Side-chain chemistry at a nanobody interface with a bacterial cold-shock domain

A surface made of short aliphatic side chains, glycine-containing loops and scattered polar groups poses an awkward problem. A binder must cover small nonpolar patches while compensating any amide or carboxylate that it deprives of water. The site examined here, on a bacterial CSD (cold-shock domain)-containing protein, was of this kind, and the binder was a nanobody (VHH).

Target sequence: MSDRQTGTVKWFDRVKGYGFIVQAQGPELFVHHKSVNGGHAVKQLIAGQPVSYIAAEGKLGKGMQAEHVEAL

Starting nanobody: QVQLQESGGGLVQAGGSLRLSCAASGYTSSITSMGWYRQAPGKEREFVAAINRGGTTYYADSVKGRFTISRDNAKNTVYLQMNSLKPEDTAVYYCAARVRRRGKGTYWGQGTQVTVSS

Backbone model:
Amino acid sequence: MSDRQTGTVKWFDRVKGYGFIVQAQGPELFVHHKSVNGGHAVKQLIAGQPVSYIAAEGKLGKGMQAEHVEAL
Amino acid sequence: QVQLQESGGGLVQAGGSLRLSCAASGYTSSITSMGWYRQAPGKEREFVAAINRGGTTYYADSVKGRFTISRDNAKNTVYLQMNSLKPEDTAVYYCAARVRRRGKGTYWGQGTQVTVSS
Repeated sequence: MSDRQTGTVKWFDRVKGYGFIVQAQGPELFVHHKSVNGGHAVKQLIAGQPVSYIAAEGKLGKGMQAEHVEAL
Repeated sequence: QVQLQESGGGLVQAGGSLRLSCAASGYTSSITSMGWYRQAPGKEREFVAAINRGGTTYYADSVKGRFTISRDNAKNTVYLQMNSLKPEDTAVYYCAARVRRRGKGTYWGQGTQVTVSS
């Protein structure tokens, strides 16, 4: 069911730890730093960066967000 | 670990060209992609271009058609050919290497200054 997709980081706020991904199709997708794969020291994204991710519904039905995000 | 050494920056007139190089050393077998990011004064670092192990390339929209990333696998070196340079391209350019998930994360070079005068 959950297919990996490719998109582009719109922006990512390193202080607040969240940002948005531009999808190939569909609305921009929220991403929290905890959903970015990798070690603690590298859990941040950079504007324009290509990423792969899984679009998933957030906890308690809080709408769609990006999970298992990896920089390409 | 992985070390990255950038070279090729400098001062160039608008419309000119520069070629950046980034040589990777150390535990290079774990590298899955290499690329370039840049940071202009007063701005956040932004993506420029990347090339993965399979040869797939990615470019920021602002540089498409002007910049070309390439890789010399024998030397573990990536190049960024920058043509038709504009003053807006002025920035410190950083090489980055992504490693396998077990090795985790991104390694960064120290950066090389590119200055484009009008």

All structures were computed, and every statement about binding is a prediction drawn from a modelled interface, not a measurement. Residues are numbered sequentially along each chain, without an antibody numbering scheme.

In the starting model, nanobody framework residues Y37 and W108 rested against target I46, and Y37 hydrogen-bonded to target Q49. Framework F47 formed a backbone hydrogen bond with target A47 and lay along G48, Q49 and P50. In CDR2, Y58 covered target P50 and L72, while R98 of CDR3 leaned on target A71 and hydrogen-bonded to its backbone. Each nanobody mutant was compared with the parent sequence, meaning the best design at that point.

1. The CDR3 pair K104->Y and G105->M was predicted to be roughly binding-neutral. The lysine had no stable partner, whereas the tyrosine lay against target E70 and hydrogen-bonded to it. Methionine lost the glycine's marginal contact with target V42. The new hydrogen bond brought no evident net benefit, and the parent sequence was kept.

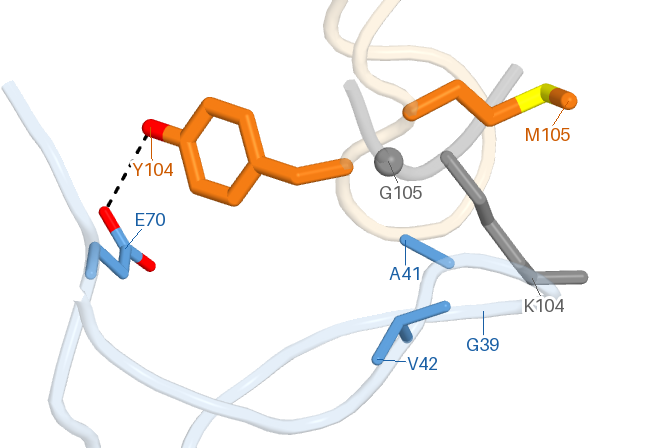
K104->Y and G105->M near target G39, A41, V42 and E70, with old side chains in gray, new ones in orange and target residues in blue. Dashes in these pictures mark polar contacts in a single prediction; some don't hold up in repeat predictions, and the text doesn't count them.

2. With Y58->L in CDR2 and R101->Y in CDR3, the modelled association seemed to deteriorate. Y58 had covered target P50 and L72, while R101 had only grazed target E70. The mutant could not be placed reliably and was dropped. Loss of the aromatic face at 58 was a plausible but unisolated cause.

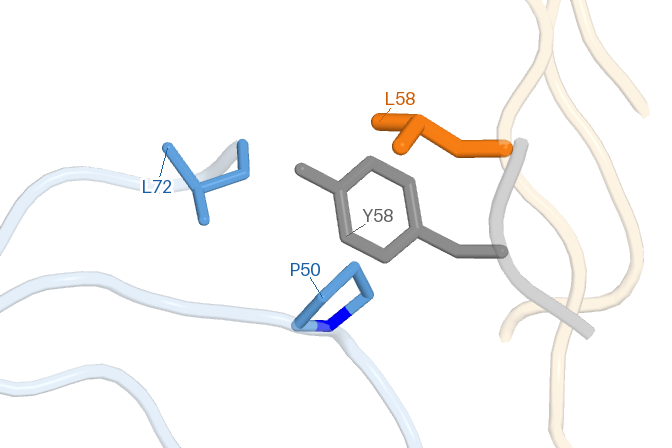
Y58->L beside target P50 and L72.

3. For S33->Q in CDR1 with R98->H in CDR3, predicted binding suffered. S33 had scarcely reached target L72, but R98 had hydrogen-bonded to the backbone of target A71, a distance that histidine may be too short to span. No dependable model of the complex was available to check this, and neither mutation was kept.

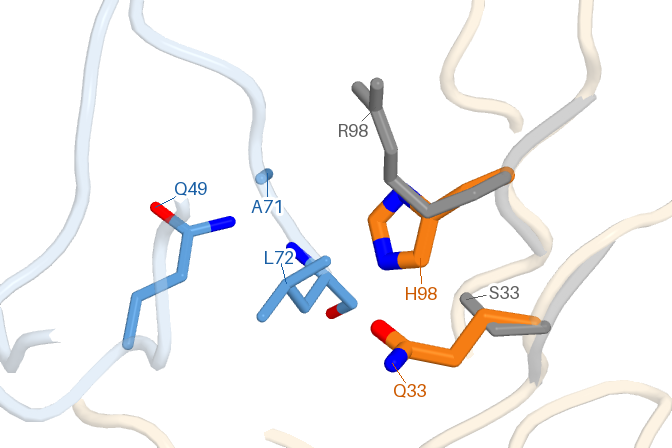
R98->H and S33->Q laid onto the parent's pose, near target Q49, A71 and L72.

4. Given S33->T alone, the parent sequence was predicted to be about matched as a binder. Threonine, larger by a methyl group, turned a glancing CDR1 contact with target L72 into closer packing. The added burial was apparently too small to matter, and serine stayed.

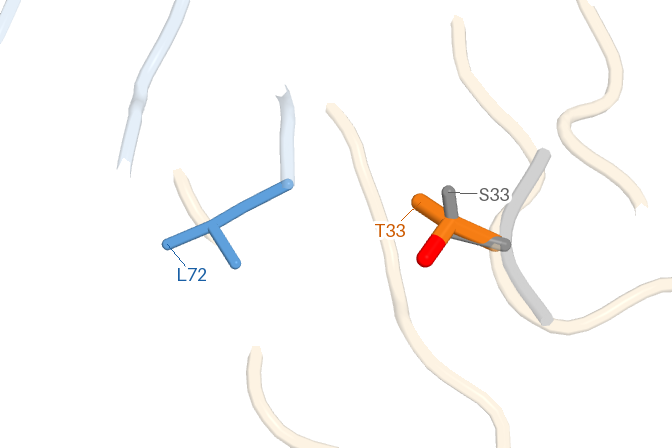
S33->T beside target L72.

5. The mutant with Y58->R and G105->N was a weaker predicted binder than the parent sequence. Y58 had lain over target P50 and L72, and G105 had brushed target V42, but the new contacts were uncertain. A flexible, charged arginine may be a poor substitute for a ring on this nonpolar patch. Both mutations were discarded.

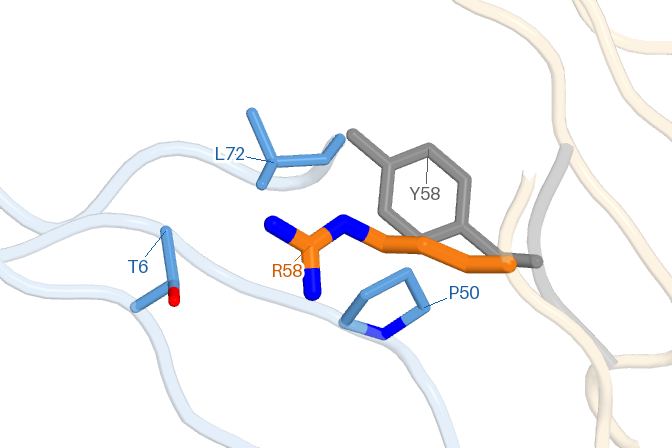
Y58->R near target T6, P50 and L72.

6. The form carrying N52->L and R98->Y was predicted to grip the target more tightly. In CDR2, leucine reached target L72, where asparagine had made no lasting contact. Y98 stayed against target A71 without the arginine's hydrogen bond. The nanobody also shifted, bringing Y58 onto target T6. Added nonpolar burial probably helped, although neither mutation could be credited alone. This mutant became the parent sequence.

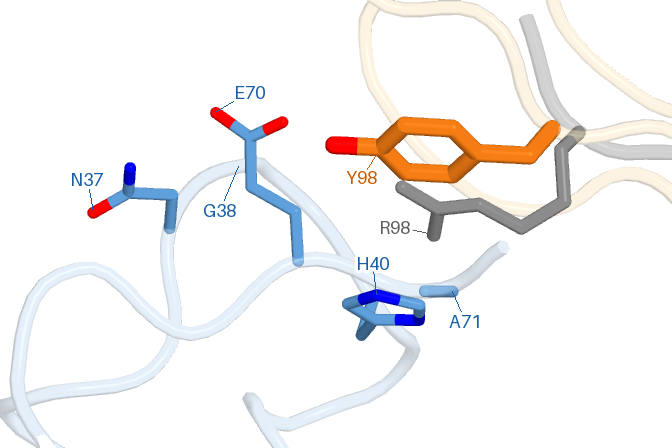
R98->Y among target N37, G38, H40, E70 and A71.

7. Together, L52->I, Y58->R and G105->L were a large loss for predicted binding. In the parent, L52 and Y58 had shared target L72, Y58 had also covered target T6 and P50, and G105 had skimmed target G39. The mutant had no trustworthy placement, so disruption of the CDR2 patch remained an inference. The parent sequence stood.

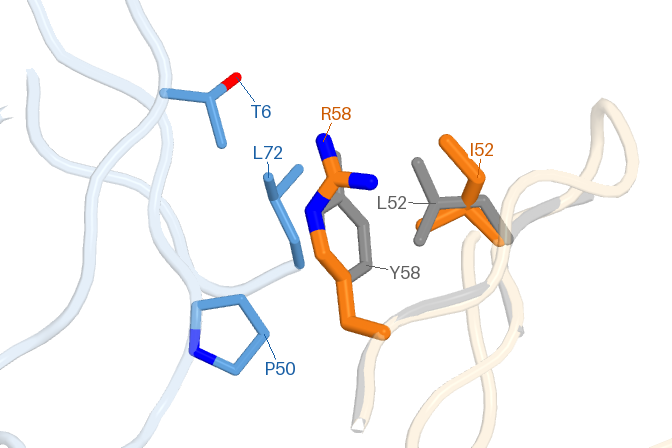
Y58->R and L52->I superimposed on the parent's pose, with target T6, P50 and L72.

8. With T106->I in CDR3, the computed association seemed to improve. Threonine had no consistent contact, whereas isoleucine settled against A41 in the target's helical turn. Elsewhere, nanobody Y98 gained a hydrogen bond to target Q49, and nanobody G103 a backbone hydrogen bond with target G39. Exchanging a hydroxyl for an ethyl group plausibly helped to seat the whole loop. The mutation was carried forward.

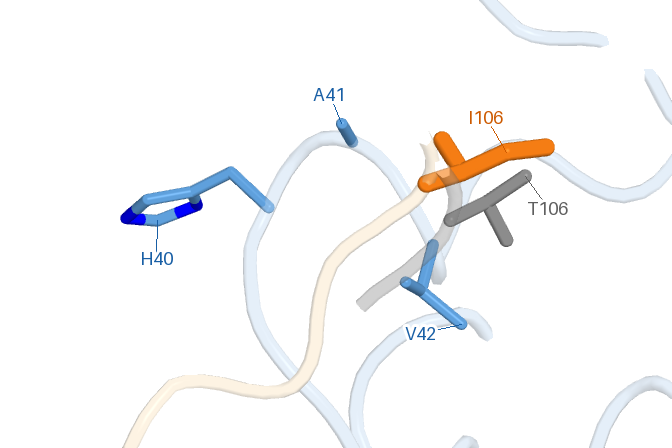
T106->I beside target H40, A41 and V42.

9. In the case of L52->V with Y58->S, predicted binding suffered severely. Both mutations shortened CDR2 side chains that between them had covered target T6, P50 and L72. The smaller residues presumably could not span that surface, though the model gave no reliable arrangement. Neither was retained.

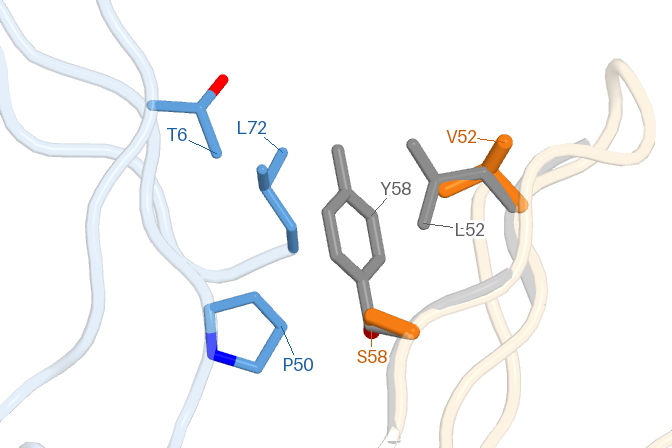
Y58->S and L52->V laid onto the parent's pose, near target T6, P50 and L72.

10. Set against Y98->W, G103->A and I106->V, the parent sequence was predicted to remain much the better binder. All three CDR3 positions had engaged the target: Y98 at V42, A71 and Q49, G103 at the G39 backbone, and I106 at A41. The mutant's contacts were unresolved, so added bulk, lost backbone freedom and shorter reach were all possible causes. It was set aside.

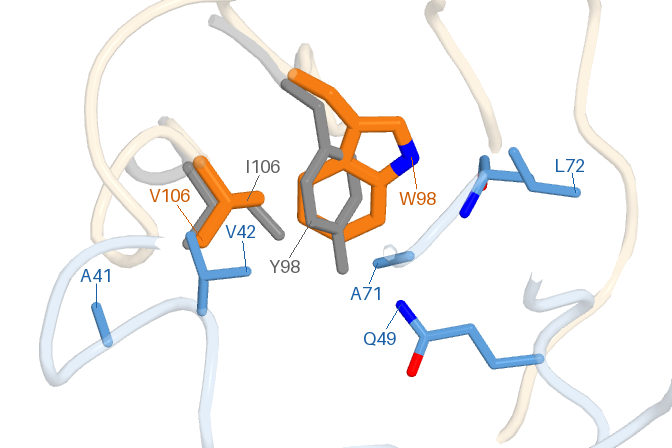
Y98->W and I106->V superimposed on the parent's pose, with target A41, V42, Q49, A71 and L72.

11. The mutant with Y98->V, K104->L and G105->N was a far stronger predicted binder than the parent sequence. K104 had rested on target G38; leucine kept its backbone hydrogen bond with target G39 but lay against V42 and E70. V98 gave up the tyrosine's packing and its bond to target Q49, only brushing A71 and L72, and N105 grazed target G39 and V42. Nanobody Y37 gained packing against target Q49, while G103 lost its bond to target G39. Leucine's nonpolar contact offered one explanation, but the mutations were not separated. All three entered the parent sequence.

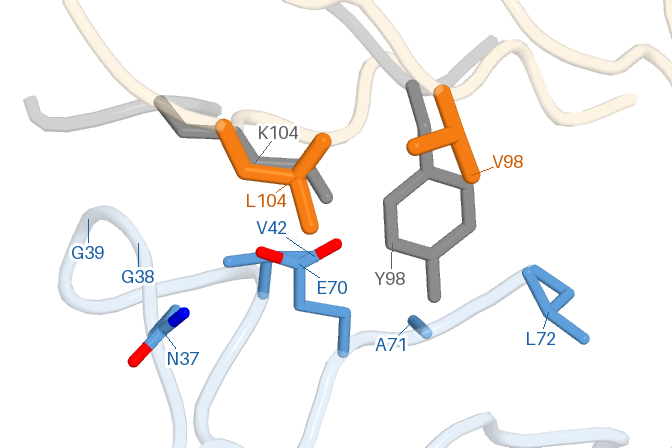
K104->L and Y98->V near target G38, G39, V42, E70, A71 and L72.

12. The form carrying Y58->F, R100->H and N105->Q was predicted to grip the target less tightly. Phenylalanine preserved contact with target T6 and P50 and added L72, and position 105 remained peripheral. In CDR3, however, R100 had formed a salt bridge with target E70, and the shorter, mostly neutral histidine found no stable partner. The lost charge pair was the likeliest cause, and the mutant was dropped.

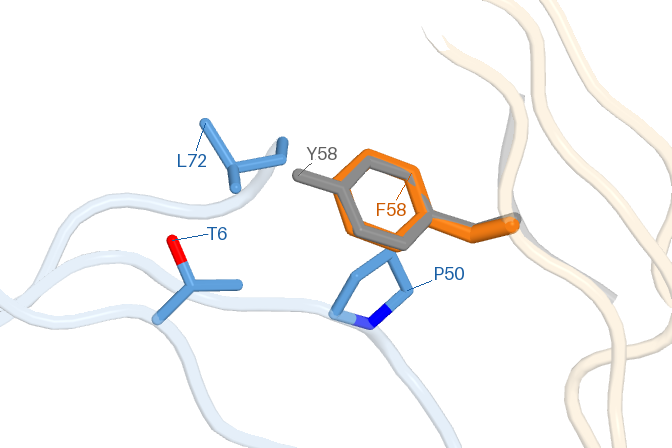
Y58->F beside target T6, P50 and L72.

13. The combination of S33->I, Y58->N and R100->L was a loss for predicted binding. The nanobody adopted a different pose, with I33 against target T6, G7 and T8. N58 left the tyrosine's site to hydrogen-bond with target T8 and the V9 backbone and to touch V22. L100 met target R4 and T6, and the E70 salt bridge was gone. The new contacts apparently did not repay those lost, so the parent sequence was kept.

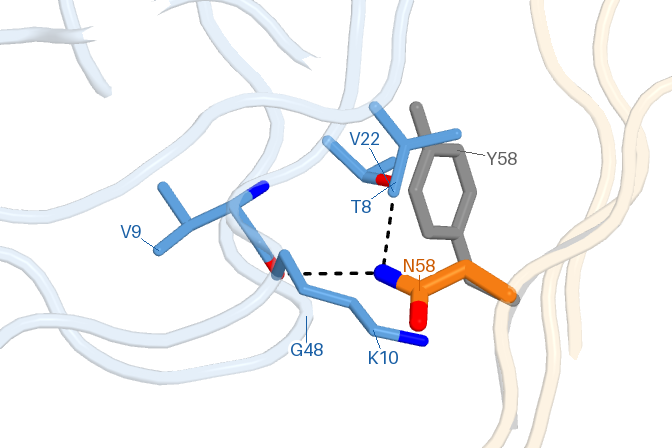
Y58->N with the parent laid onto the mutant's pose, near target T8, V9, K10, V22 and G48.

14. With Y58->W and L104->I, the modelled association seemed to deteriorate. Tryptophan kept target T6 and P50 and added T8, isoleucine reproduced the leucine's contacts with target G39, V42 and E70, and nanobody S33 gained a hydrogen bond to the backbone of target L72. The contacts did not explain the result. Neither mutation was adopted.

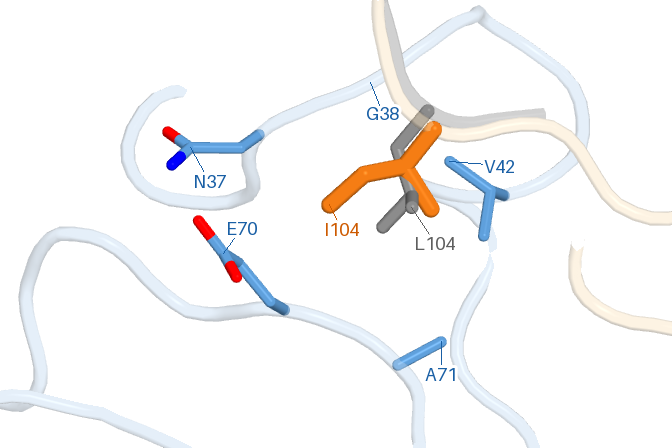
L104->I among target N37, G38, V42, E70 and A71.

15. For Y58->N with I106->F, predicted binding suffered greatly. Y58 had covered target T6 and P50, and I106 had fitted against target A41 and V42. Asparagine offered little nonpolar surface and phenylalanine may have crowded the helical turn, but without a credible bound structure the two effects could not be assessed. The parent sequence was unchanged.

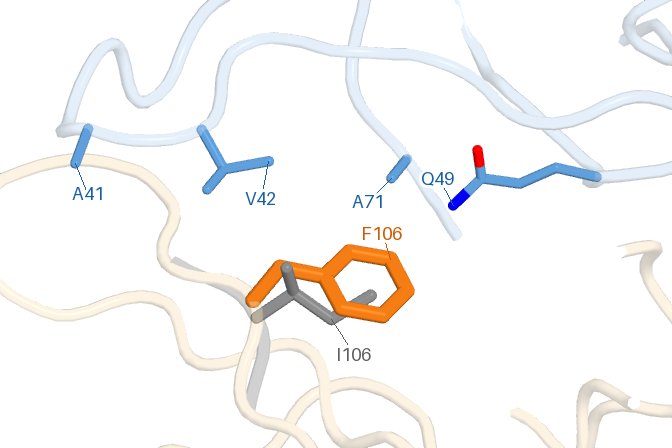
I106->F near target A41, V42, Q49 and A71.

16. Compared with the mutant bearing R100->Y and L104->I, the parent sequence was expected to be by far the better binder, and was retained. Tyrosine could not supply the arginine's charge to target E70, and the branching of isoleucine may have disturbed the loop near target G39 and V42. The mutant's position on the target was too uncertain to confirm either reading.

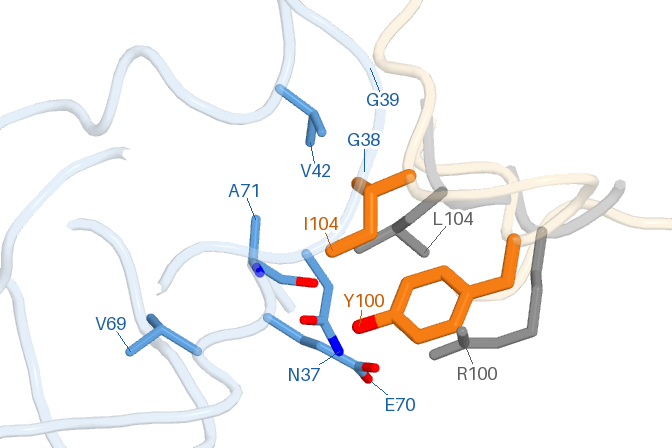
L104->I and R100->Y laid onto the parent's pose, near target G38, G39, V42, V69 and E70.

17. The mutant with Y58->V alone was a far weaker predicted binder than the parent sequence. No reliable complex emerged, but here the effect belonged to a single position. A short, branched side chain probably could not replace the ring lying across target T6 and P50, despite being nonpolar. Tyrosine was kept.

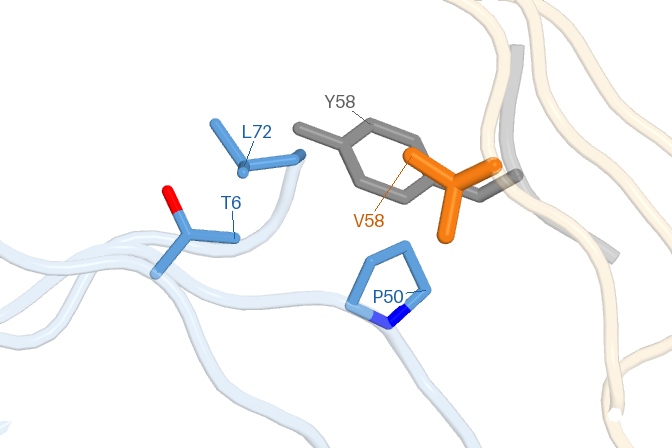
Y58->V beside target T6, P50 and L72.

The best design overall was mutant 11, which differed from the start by N52->L, R98->V, K104->L, G105->N and T106->I. Its interface was modelled with confidence, and its predicted binding was far better than that of the starting nanobody.

Final sequence: QVQLQESGGGLVQAGGSLRLSCAASGYTSSITSMGWYRQAPGKEREFVAAILRGGTTYYADSVKGRFTISRDNAKNTVYLQMNSLKPEDTAVYYCAAVVRRRGLNIYWGQGTQVTVSS

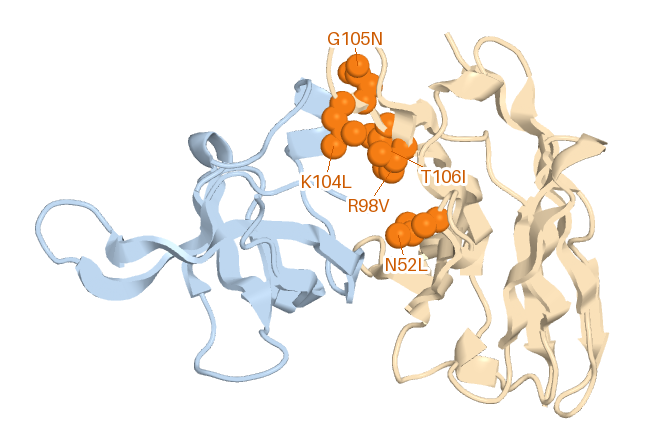
The final complex, with the target in pale blue, the nanobody in pale orange and side chains that differ from the start as orange spheres.

The predictions favored a binder that combined an aromatic framework surface with nonpolar loop contacts and a charge pair. Nanobody Y37, F47 and W108 covered the target from I46 to P50, although alternatives to them were never tested. In CDR2, the preferred arrangement was leucine at 52 against target L72 and tyrosine at 58 across target T6 and P50. In CDR3, it was arginine at 100 opposite target E70, leucine at 104 against target V42 and E70 with its backbone bonded to G39, and isoleucine at 106 on target A41 and V42. Position 98 needed neither a large side chain nor a hydrogen bond in that setting, and positions 33 and 105 stayed at the margin.

Among these preferences, only Y58 and I106 were supported by single mutations; the others were inferred from combinations. With that limit, the predictions favored keeping Y58, since every mutant lacking it fared worse, even with another aromatic ring. They also argued against removing the charge at 100, placing beta-branched residues at 52 or 104, and shrinking or enlarging I106. Additional contacts alone were no assurance of better predicted binding.